# Design review: a minibinder against killer cell lectin-like receptor subfamily B member 1B allele B

The target is killer cell lectin-like receptor subfamily B member 1B allele B, and the binder is a small helical protein. All structures here are computed models, and whether each change helps or hurts binding is likewise a computer prediction that no experiment has checked.

Target sequence: MDVQSGMAVSLCYIFEGTKVVNFCPETWMQVKANCYFISVRRSTWAESNKHCSSHGAQLVVIEDEEGLEFLFLQCRRFLTFWIGLNRSPQEEWRWVNNELFNHSRWTLGVSAGGHCACVAQESIESLNCSSQHHWICRMAVANY

Starting binder sequence: NFFTAVAALAHFLIRMMIEDVEEGEDLEEVYEKAQRMVEEQDFSEEEKEELQRKIDYLKRKLQ

Predicted complex (target, then binder):
Amino acid sequence: MDVQSGMAVSLCYIFEGTKVVNFCPETWMQVKANCYFISVRRSTWAESNKHCSSHGAQLVVIEDEEGLEFLFLQCRRFLTFWIGLNRSPQEEWRWVNNELFNHSRWTLGVSAGGHCACVAQESIESLNCSSQHHWICRMAVANY
Amino acid sequence: NFFTAVAALAHFLIRMMIEDVEEGEDLEEVYEKAQRMVEEQDFSEEEKEELQRKIDYLKRKLQ
Repeated sequence: MDVQSGMAVSLCYIFEGTKVVNFCPETWMQVKANCYFISVRRSTWAESNKHCSSHGAQLVVIEDEEGLEFLFLQCRRFLTFWIGLNRSPQEEWRWVNNELFNHSRWTLGVSAGGHCACVAQESIESLNCSSQHHWICRMAVANY
Repeated sequence: NFFTAVAALAHFLIRMMIEDVEEGEDLEEVYEKAQRMVEEQDFSEEEKEELQRKIDYLKRKLQ
């Protein structure tokens, strides 16, 4: 069995005990009506967003507290993930779906002074867009 | 919800081990990295044992 075949078999065996029904692409994780891609590689914000777009997805947008909690679960002490939030110079923070960031609802850490946002250690932080971090893509499950 | 913090970490660890080995990293070093990530979580001993079993199984398959 080649490496590619062994990886597919290993994923199947590892998830058999959880009753996973996967309507998402291979290597993507289904959570309710959404498919998530959680990168194990790191990249810049722009390259991360390009990767998501190439699969018909977007860098993840936080729409509610449940979605934010899911992201925090991925970000435990050791991982940092780009999310679909950035700003151009002289403009306000905006999600990749064109909605403005709601400062009344969410807190954005600005101590690092960057123009791209990530989730780390249970907070949303701004970082230099050229920094290399993991990223999370999201798309809706087709016909859910 | 059928996805928990344990399941999310399992998914990440499985993909990390596979991708790192594909990139040419040493399997033993990749395995030890996965073990450190499990031990650093605030999980019960039973949850850590479940994760340990998964990464042990995957290590055998990747050898």

## Trial 1: Phe2 to Glu and His11 to Tyr

Two swaps go in together: Phe2 to Glu in the N-terminal loop and His11 to Tyr in the first helix. Predicted affinity for the double variant goes up, and it becomes the working design. In the starting model, Phe2 only grazes the target's Gln30, and Glu2 has no lasting contact. His11 rests on the target's Met29. Tyr11 keeps that contact, adds Thr27 and Ile38, and hydrogen-bonds to the backbone of Thr27. The larger aromatic ring, with its polar hydroxyl, probably suits this mixed surface, though the two swaps are not separated.

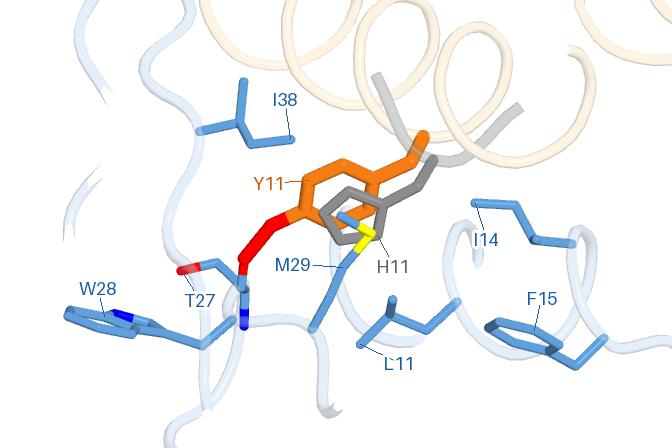
Close-up of His11 to Tyr, with the old side chain in gray, the new one in orange and target residues including Thr27, Met29 and Ile38 in blue. Each close-up shows one of several predicted models, with close polar atoms joined by dashes; only those that persist from model to model count as bonds in the text.

## Trial 2: Glu23 to Gly

This swap falls near the end of the first helix. Should Glu23 to Gly be adopted, the prediction is that the target will be held far more weakly, so the working design stands. Glu23 forms a salt bridge with the target's Arg41. Glycine has no side chain and cannot replace that charge, which is a likely part of the loss. The model finds no dependable placement for the variant, so its new contacts cannot be read.

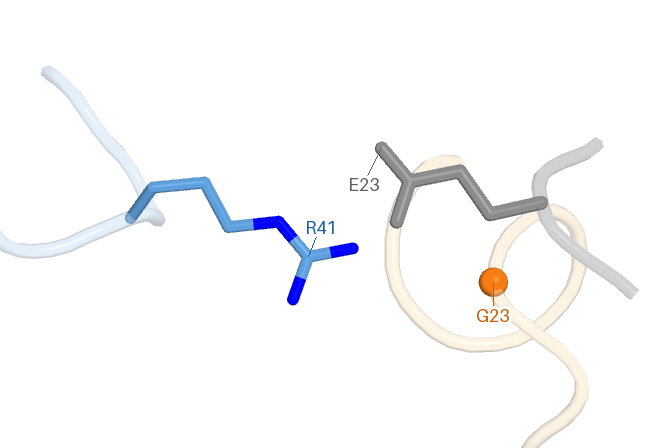
Close-up of Glu23 to Gly, with the target's Arg41.

## Trial 3: Asn1 to Phe

The swap is at the very first residue, in the N-terminal loop. The Asn1 to Phe variant is a keeper; it is predicted to bind the target better, and it becomes the working design. Asn1 makes only a glancing contact with the target's Val31, whereas Phe1 sits against the target's Phe15. The binder also shifts: Ala5 now touches Arg77, Ala8 touches Phe78 and Ile14 touches Tyr13. A hydrophobic residue may simply suit this edge better than a polar one.

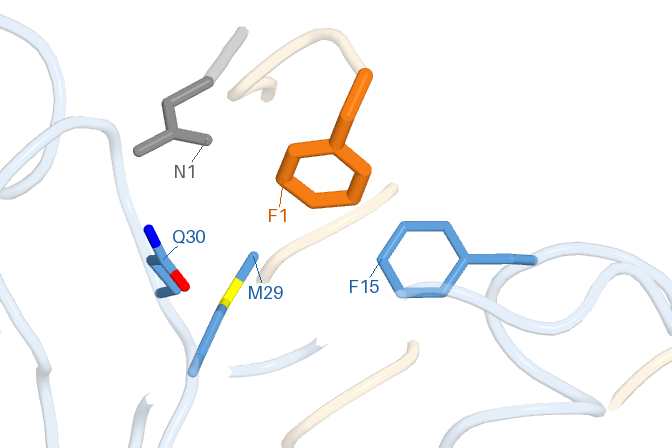
Close-up of Asn1 to Phe, the old binder laid onto the new pose, with the target's Phe15, Met29 and Gln30.

## Trial 4: Tyr11 to Asn and Lys33 to Arg

One swap returns to position 11 in the first helix; the other is in the second helix. For binding to the target, the pair is predicted to be detrimental, and the working design is kept. Tyr11 lies against the target's Ile14, Thr27, Met29 and Ile38 and hydrogen-bonds to the backbone of Thr27. Asn11 keeps the hydrogen bond but touches only Phe15 and Met29. The binder shifts too, and Phe3 and Ala5 lose contacts with Val31 and Gln74. Residue 33 has no lasting target contact before or after. Asparagine's smaller, polar side chain probably covers this patch less well, but the swaps were not tried apart.

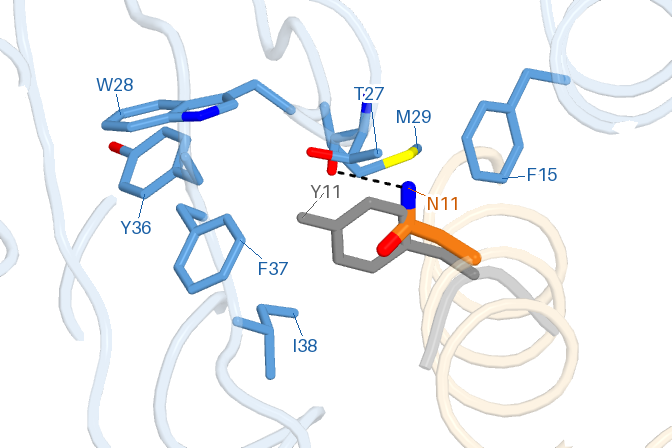
Close-up of Tyr11 to Asn, with target residues including Phe15, Thr27, Met29 and Ile38.

## Trial 5: Phe1 to Leu

This swap revisits the first residue. Affinity of the binder for the target following Phe1 to Leu, with the working design as reference, is predicted to be maintained; with no gain, the swap is not carried forward. Phe1 touches the target's Phe15, while Leu1 has no lasting contact. That contact therefore seems dispensable. Both residues are hydrophobic, which may be what matters here more than the ring.

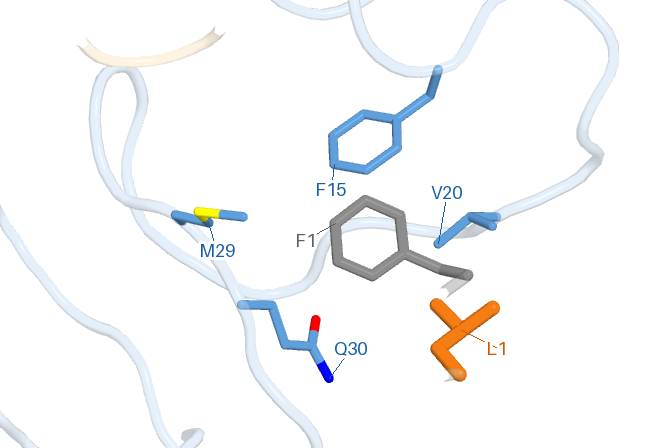
Close-up of Phe1 to Leu, with the target's Phe15, Val20, Met29 and Gln30.

## Trial 6: Arg15 to Ser

Position 15 is in the middle of the first helix. Predicted affinity for the Arg15 to Ser variant goes down sharply, and the swap is dropped. Arg15 lies along the target's Thr27, Phe37 and Val40, and its side chain hydrogen-bonds to the backbone of Ile38. Serine is probably too short to do both jobs. The variant has no reliable modelled pose, so what replaces these contacts is unknown.

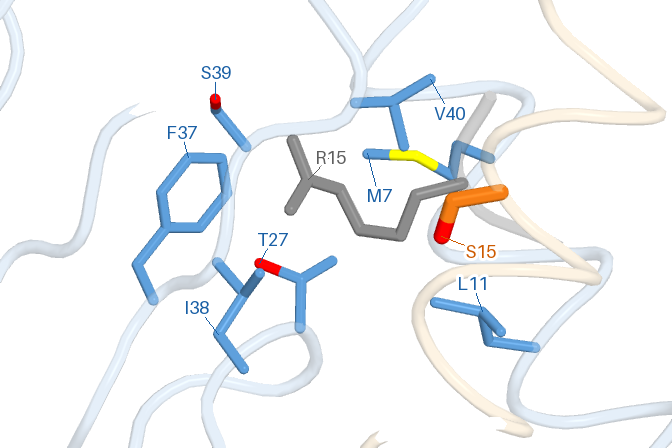
Close-up of Arg15 to Ser, with target residues including Thr27, Phe37, Ile38 and Val40.

## Trial 7: Ala5 to Ser

Ala5 sits early in the first helix. Should Ala5 to Ser be adopted, the target will, by prediction, be held far more weakly, so the working design is unchanged. Ala5 touches the target's Gln74 and Arg77, and its backbone hydrogen-bonds to Gln74. Serine is slightly larger and polar, and this close-fitting spot may tolerate neither change. With no trustworthy pose for the variant, that remains a guess.

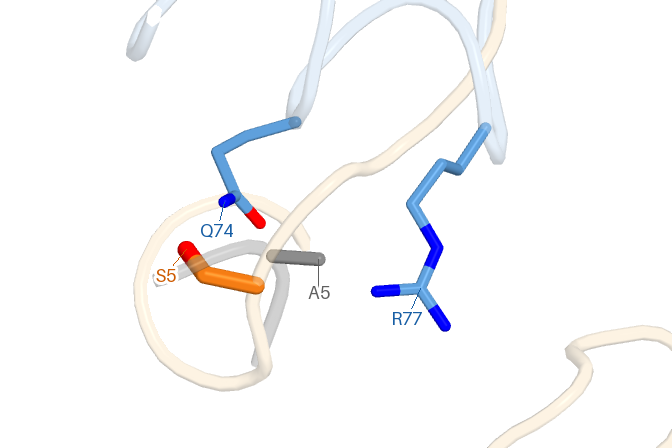
Close-up of Ala5 to Ser, the variant laid onto the earlier design's pose, with the target's Gln74 and Arg77.

## Trial 8: Phe1 to Arg and Ala5 to Trp

Two swaps are combined, one at the first residue and one early in the first helix. The double variant is a drop; it is predicted to bind the target far worse. The working design keeps Phe1 against the target's Phe15 and Ala5 beside Gln74 and Arg77. Tryptophan is much bulkier than alanine and may not fit there, while arginine puts a charge where a hydrophobic residue was. The model gives no firm placement, and the trial cannot divide the blame.

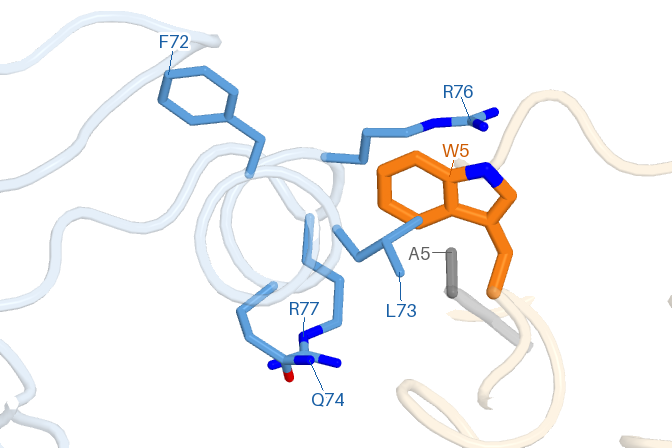
Close-up of Ala5 to Trp, with target residues including Leu73, Gln74, Arg76 and Arg77.

## Trial 9: Asp42 to Ala and Ile55 to His

Asp42 is in the loop after the second helix, and Ile55 is in the third helix. For binding to the target, this pair is predicted to be strongly detrimental, and neither swap is kept. Asp42 hydrogen-bonds through its backbone to the target's Arg77, a bond that alanine could in principle still make. Ile55 has no lasting target contact. The contacts therefore do not explain the size of the drop, and the variant's own pose is too uncertain to help.

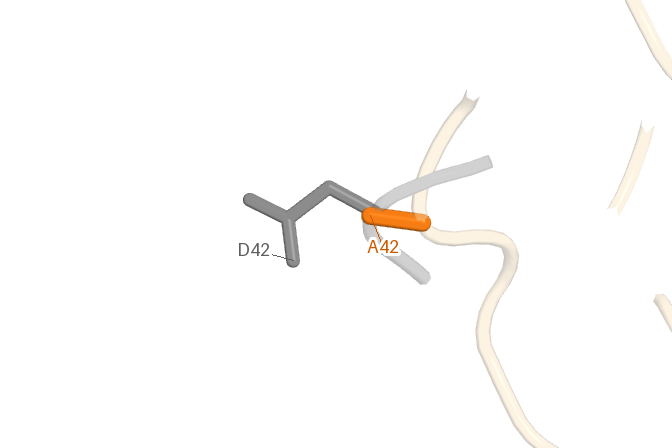
Close-up of Asp42 to Ala, the variant laid onto the earlier design's pose, with no target residue near enough to be drawn.

## Trial 10: Gln41 to Ser

Gln41 is in the same loop, just before Asp42. Affinity of the binder for the target following Gln41 to Ser, with the working design as reference, is predicted to decrease greatly, and the swap is rejected. Gln41 lies against the target's Phe78; Ser41 has no lasting contact. The binder also shifts, and Ala5 loses its backbone hydrogen bond to Gln74 and its contact with Arg77, while Ala8 loses Phe78. Serine is probably too short to reach the target from here.

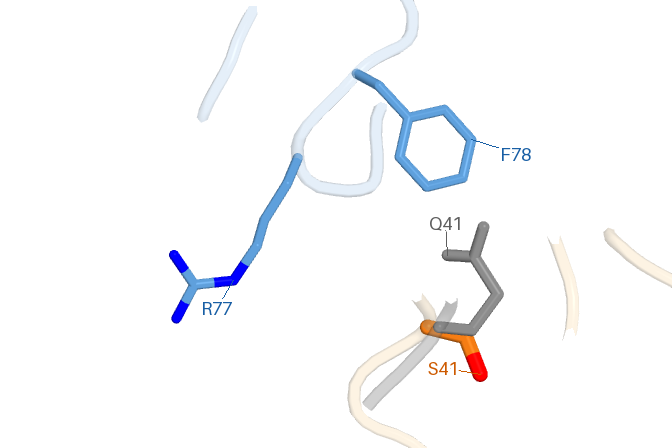
Close-up of Gln41 to Ser, with the target's Arg77 and Phe78.

## Trial 11: Ala5 to Val and Phe12 to Asn

Both swaps are in the first helix. Predicted affinity for the double variant goes far down, and the working design remains. Ala5 sits by the target's Gln74 and Arg77. Phe12 covers Val40, Phe78, Leu79 and His134, a largely hydrophobic patch that a small polar asparagine would be expected to fill poorly. Valine's extra bulk at position 5 may also hurt. No pose is predicted with confidence, and the effects cannot be separated.

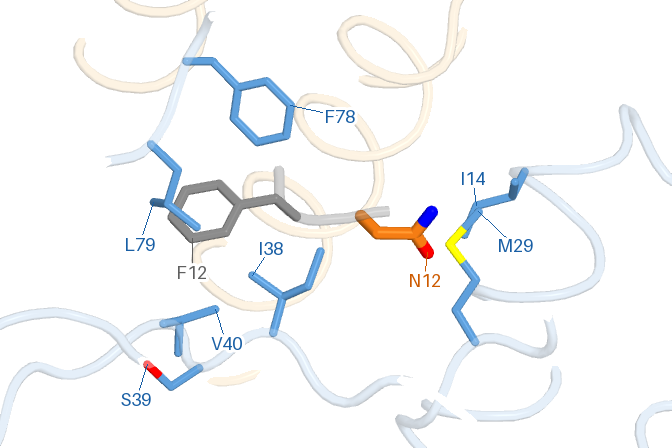
Close-up of Phe12 to Asn, the variant laid onto the earlier design's pose, with target residues including Val40, Phe78 and Leu79.

## Trial 12: Met16 to Phe

Met16 follows Arg15 in the first helix. Should Met16 to Phe be adopted, the target is predicted to be held far more weakly, and the swap goes no further. Met16 rests on the target's Val40. Phenylalanine is also hydrophobic, so lost greasiness is not the problem; its stiffer, bulkier ring may fit less well. The variant's placement is unresolved, so the contacts cannot confirm this.

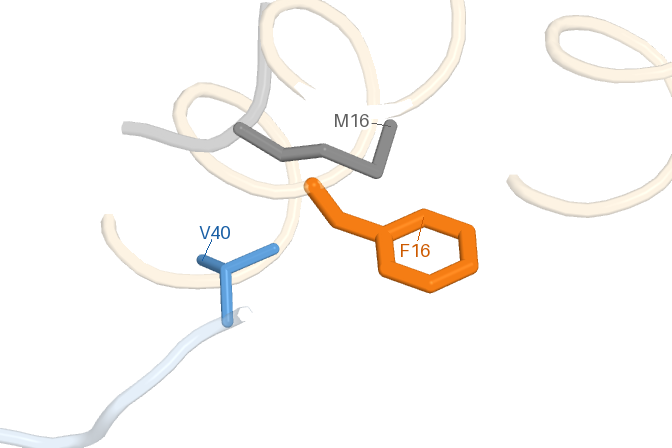
Close-up of Met16 to Phe, with the target's Val40.

## Trial 13: Leu9 to Phe

Leu9 is in the first half of the first helix. The Leu9 to Phe variant is a keeper; it is predicted to bind the target better, and it becomes the working design. Leu9 touches the target's Phe78, while Phe9 moves onto Arg76 and Leu79. With a shift of the binder, Ala8 reaches Gln74, Tyr11 reaches Leu11 and Phe12 reaches Phe81. In exchange, Phe3 loses Val31 and Ala5 loses Gln74. The larger aromatic surface is a plausible source of the gain.

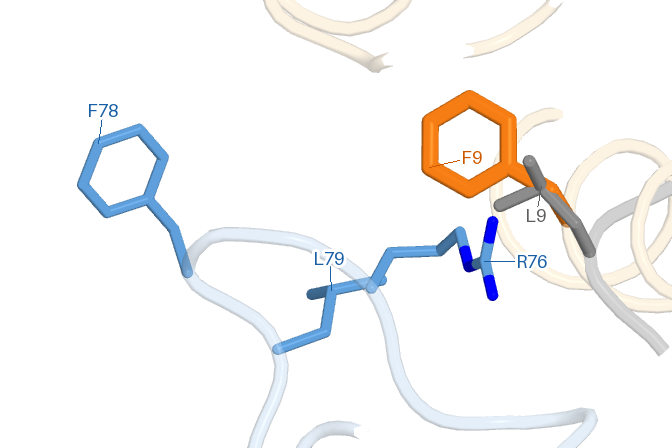
Close-up of Leu9 to Phe, with the target's Arg76, Phe78 and Leu79.

## Trial 14: Val6 to Asp and Glu22 to Lys

Both swaps are in the first helix, one near each end. For binding to the target, the pair is predicted to be neutral, so the working design stays. Val6 has no lasting target contact, whereas Asp6 forms a salt bridge with Arg76. Glu22 touches the target's Val3, and Lys22 loses that contact. The new charge pair may offset losses elsewhere, but the binder adopts a different pose, which makes a residue-by-residue account unsafe.

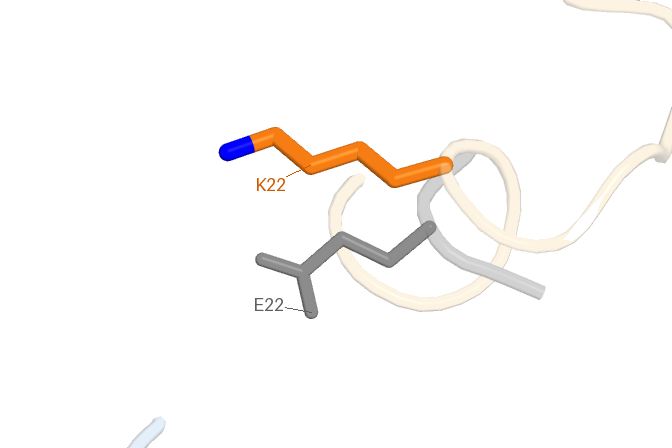
Close-up of Glu22 to Lys, the old binder laid onto the new pose, with no target residue near enough to be drawn.

## Trial 15: Val6 to Asp

Here the position 6 swap is tried alone. Affinity of the binder for the target following Val6 to Asp, with the working design as reference, is predicted to decrease, and the swap is not kept. Asp6 again forms its salt bridge with Arg76, and Glu2 and Phe3 gain hydrogen bonds to the target. But the binder shifts, and Phe3 loses Phe70, Ala8 loses Gln74 and Tyr11 loses Leu11. The added polar contacts apparently do not repay the lost packing.

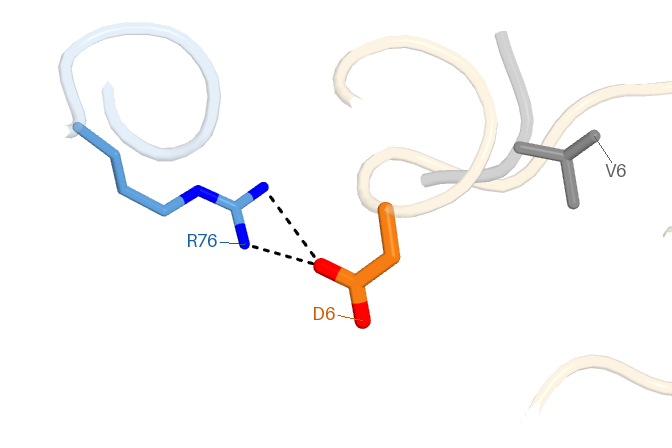
Close-up of Val6 to Asp, the old binder laid onto the new pose, with the target's Arg76.

## Trial 16: Glu22 to Lys

Now the position 22 swap stands alone. Predicted affinity for the Glu22 to Lys variant goes down, and the working design is retained. Lys22 still touches the target's Val3, so the local contact does not explain the result. Elsewhere, Phe9 trades Arg76 and Leu79 for Phe78, and Ala8 trades Gln74 for Phe78, while Ala5 gains Gln74. Why the pair in trial 14 fares better than either swap alone is not clear from the contacts.

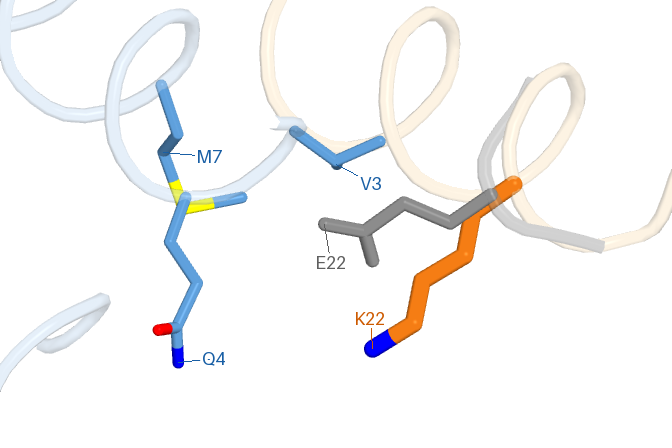
Close-up of Glu22 to Lys, with the target's Val3, Gln4 and Met7.

## The final design

The best design is the one from trial 13, carrying Asn1 to Phe, Phe2 to Glu, Leu9 to Phe and His11 to Tyr. It is predicted to bind far better than the starting binder.

Final binder sequence: FEFTAVAAFAYFLIRMMIEDVEEGEDLEEVYEKAQRMVEEQDFSEEEKEELQRKIDYLKRKLQ

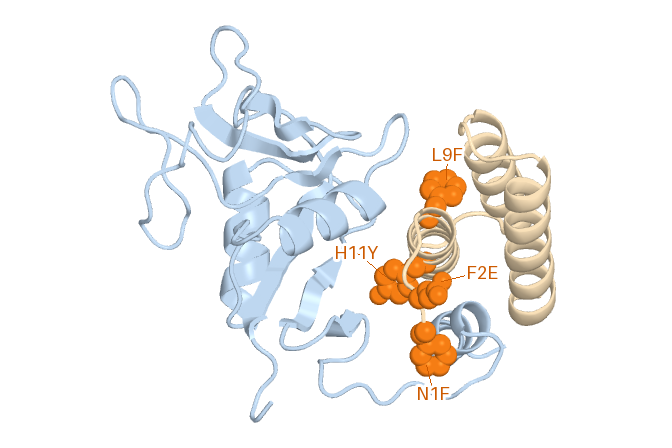
The whole final complex, target in pale blue and binder in pale orange, with the side chains that differ from the start as orange spheres.

## What this target wants from a binder

The predictions favor a first helix that carries most of the interface. Its hydrophobic face needs aromatic side chains: Phe9 against Arg76 and Leu79, Tyr11 over Leu11, Met29 and Ile38, and Phe12 over Val40, Leu79, Phe81 and His134. Tyr11 and Phe12 were tested only alongside other swaps, so their individual weight is less certain. Position 15 favors a long side chain that can both pack and hydrogen-bond, as arginine does; serine fails there. Position 16 favors methionine over phenylalanine.

Position 5 favors alanine. Serine alone is predicted to be very harmful, and the variants with valine or tryptophan fare as badly, though each came with a second swap. At position 1, phenylalanine and leucine do equally well, so a hydrophobic residue seems enough.

Acidic residues suit the target's arginines, but only in the right places. Glu23 appears valuable near Arg41, where Asp20 also forms a salt bridge. Asp42 pairs with Arg76 in the final model, though its own importance is untested. An acid at position 6 reaches Arg76 too, yet alone it is predicted to weaken binding. In the loop, Gln41 is worth keeping over the shorter serine.

What to avoid, then, is shortening Arg15 or Gln41, enlarging Ala5, removing the charge at Glu23, or buying a new salt bridge at the expense of hydrophobic packing.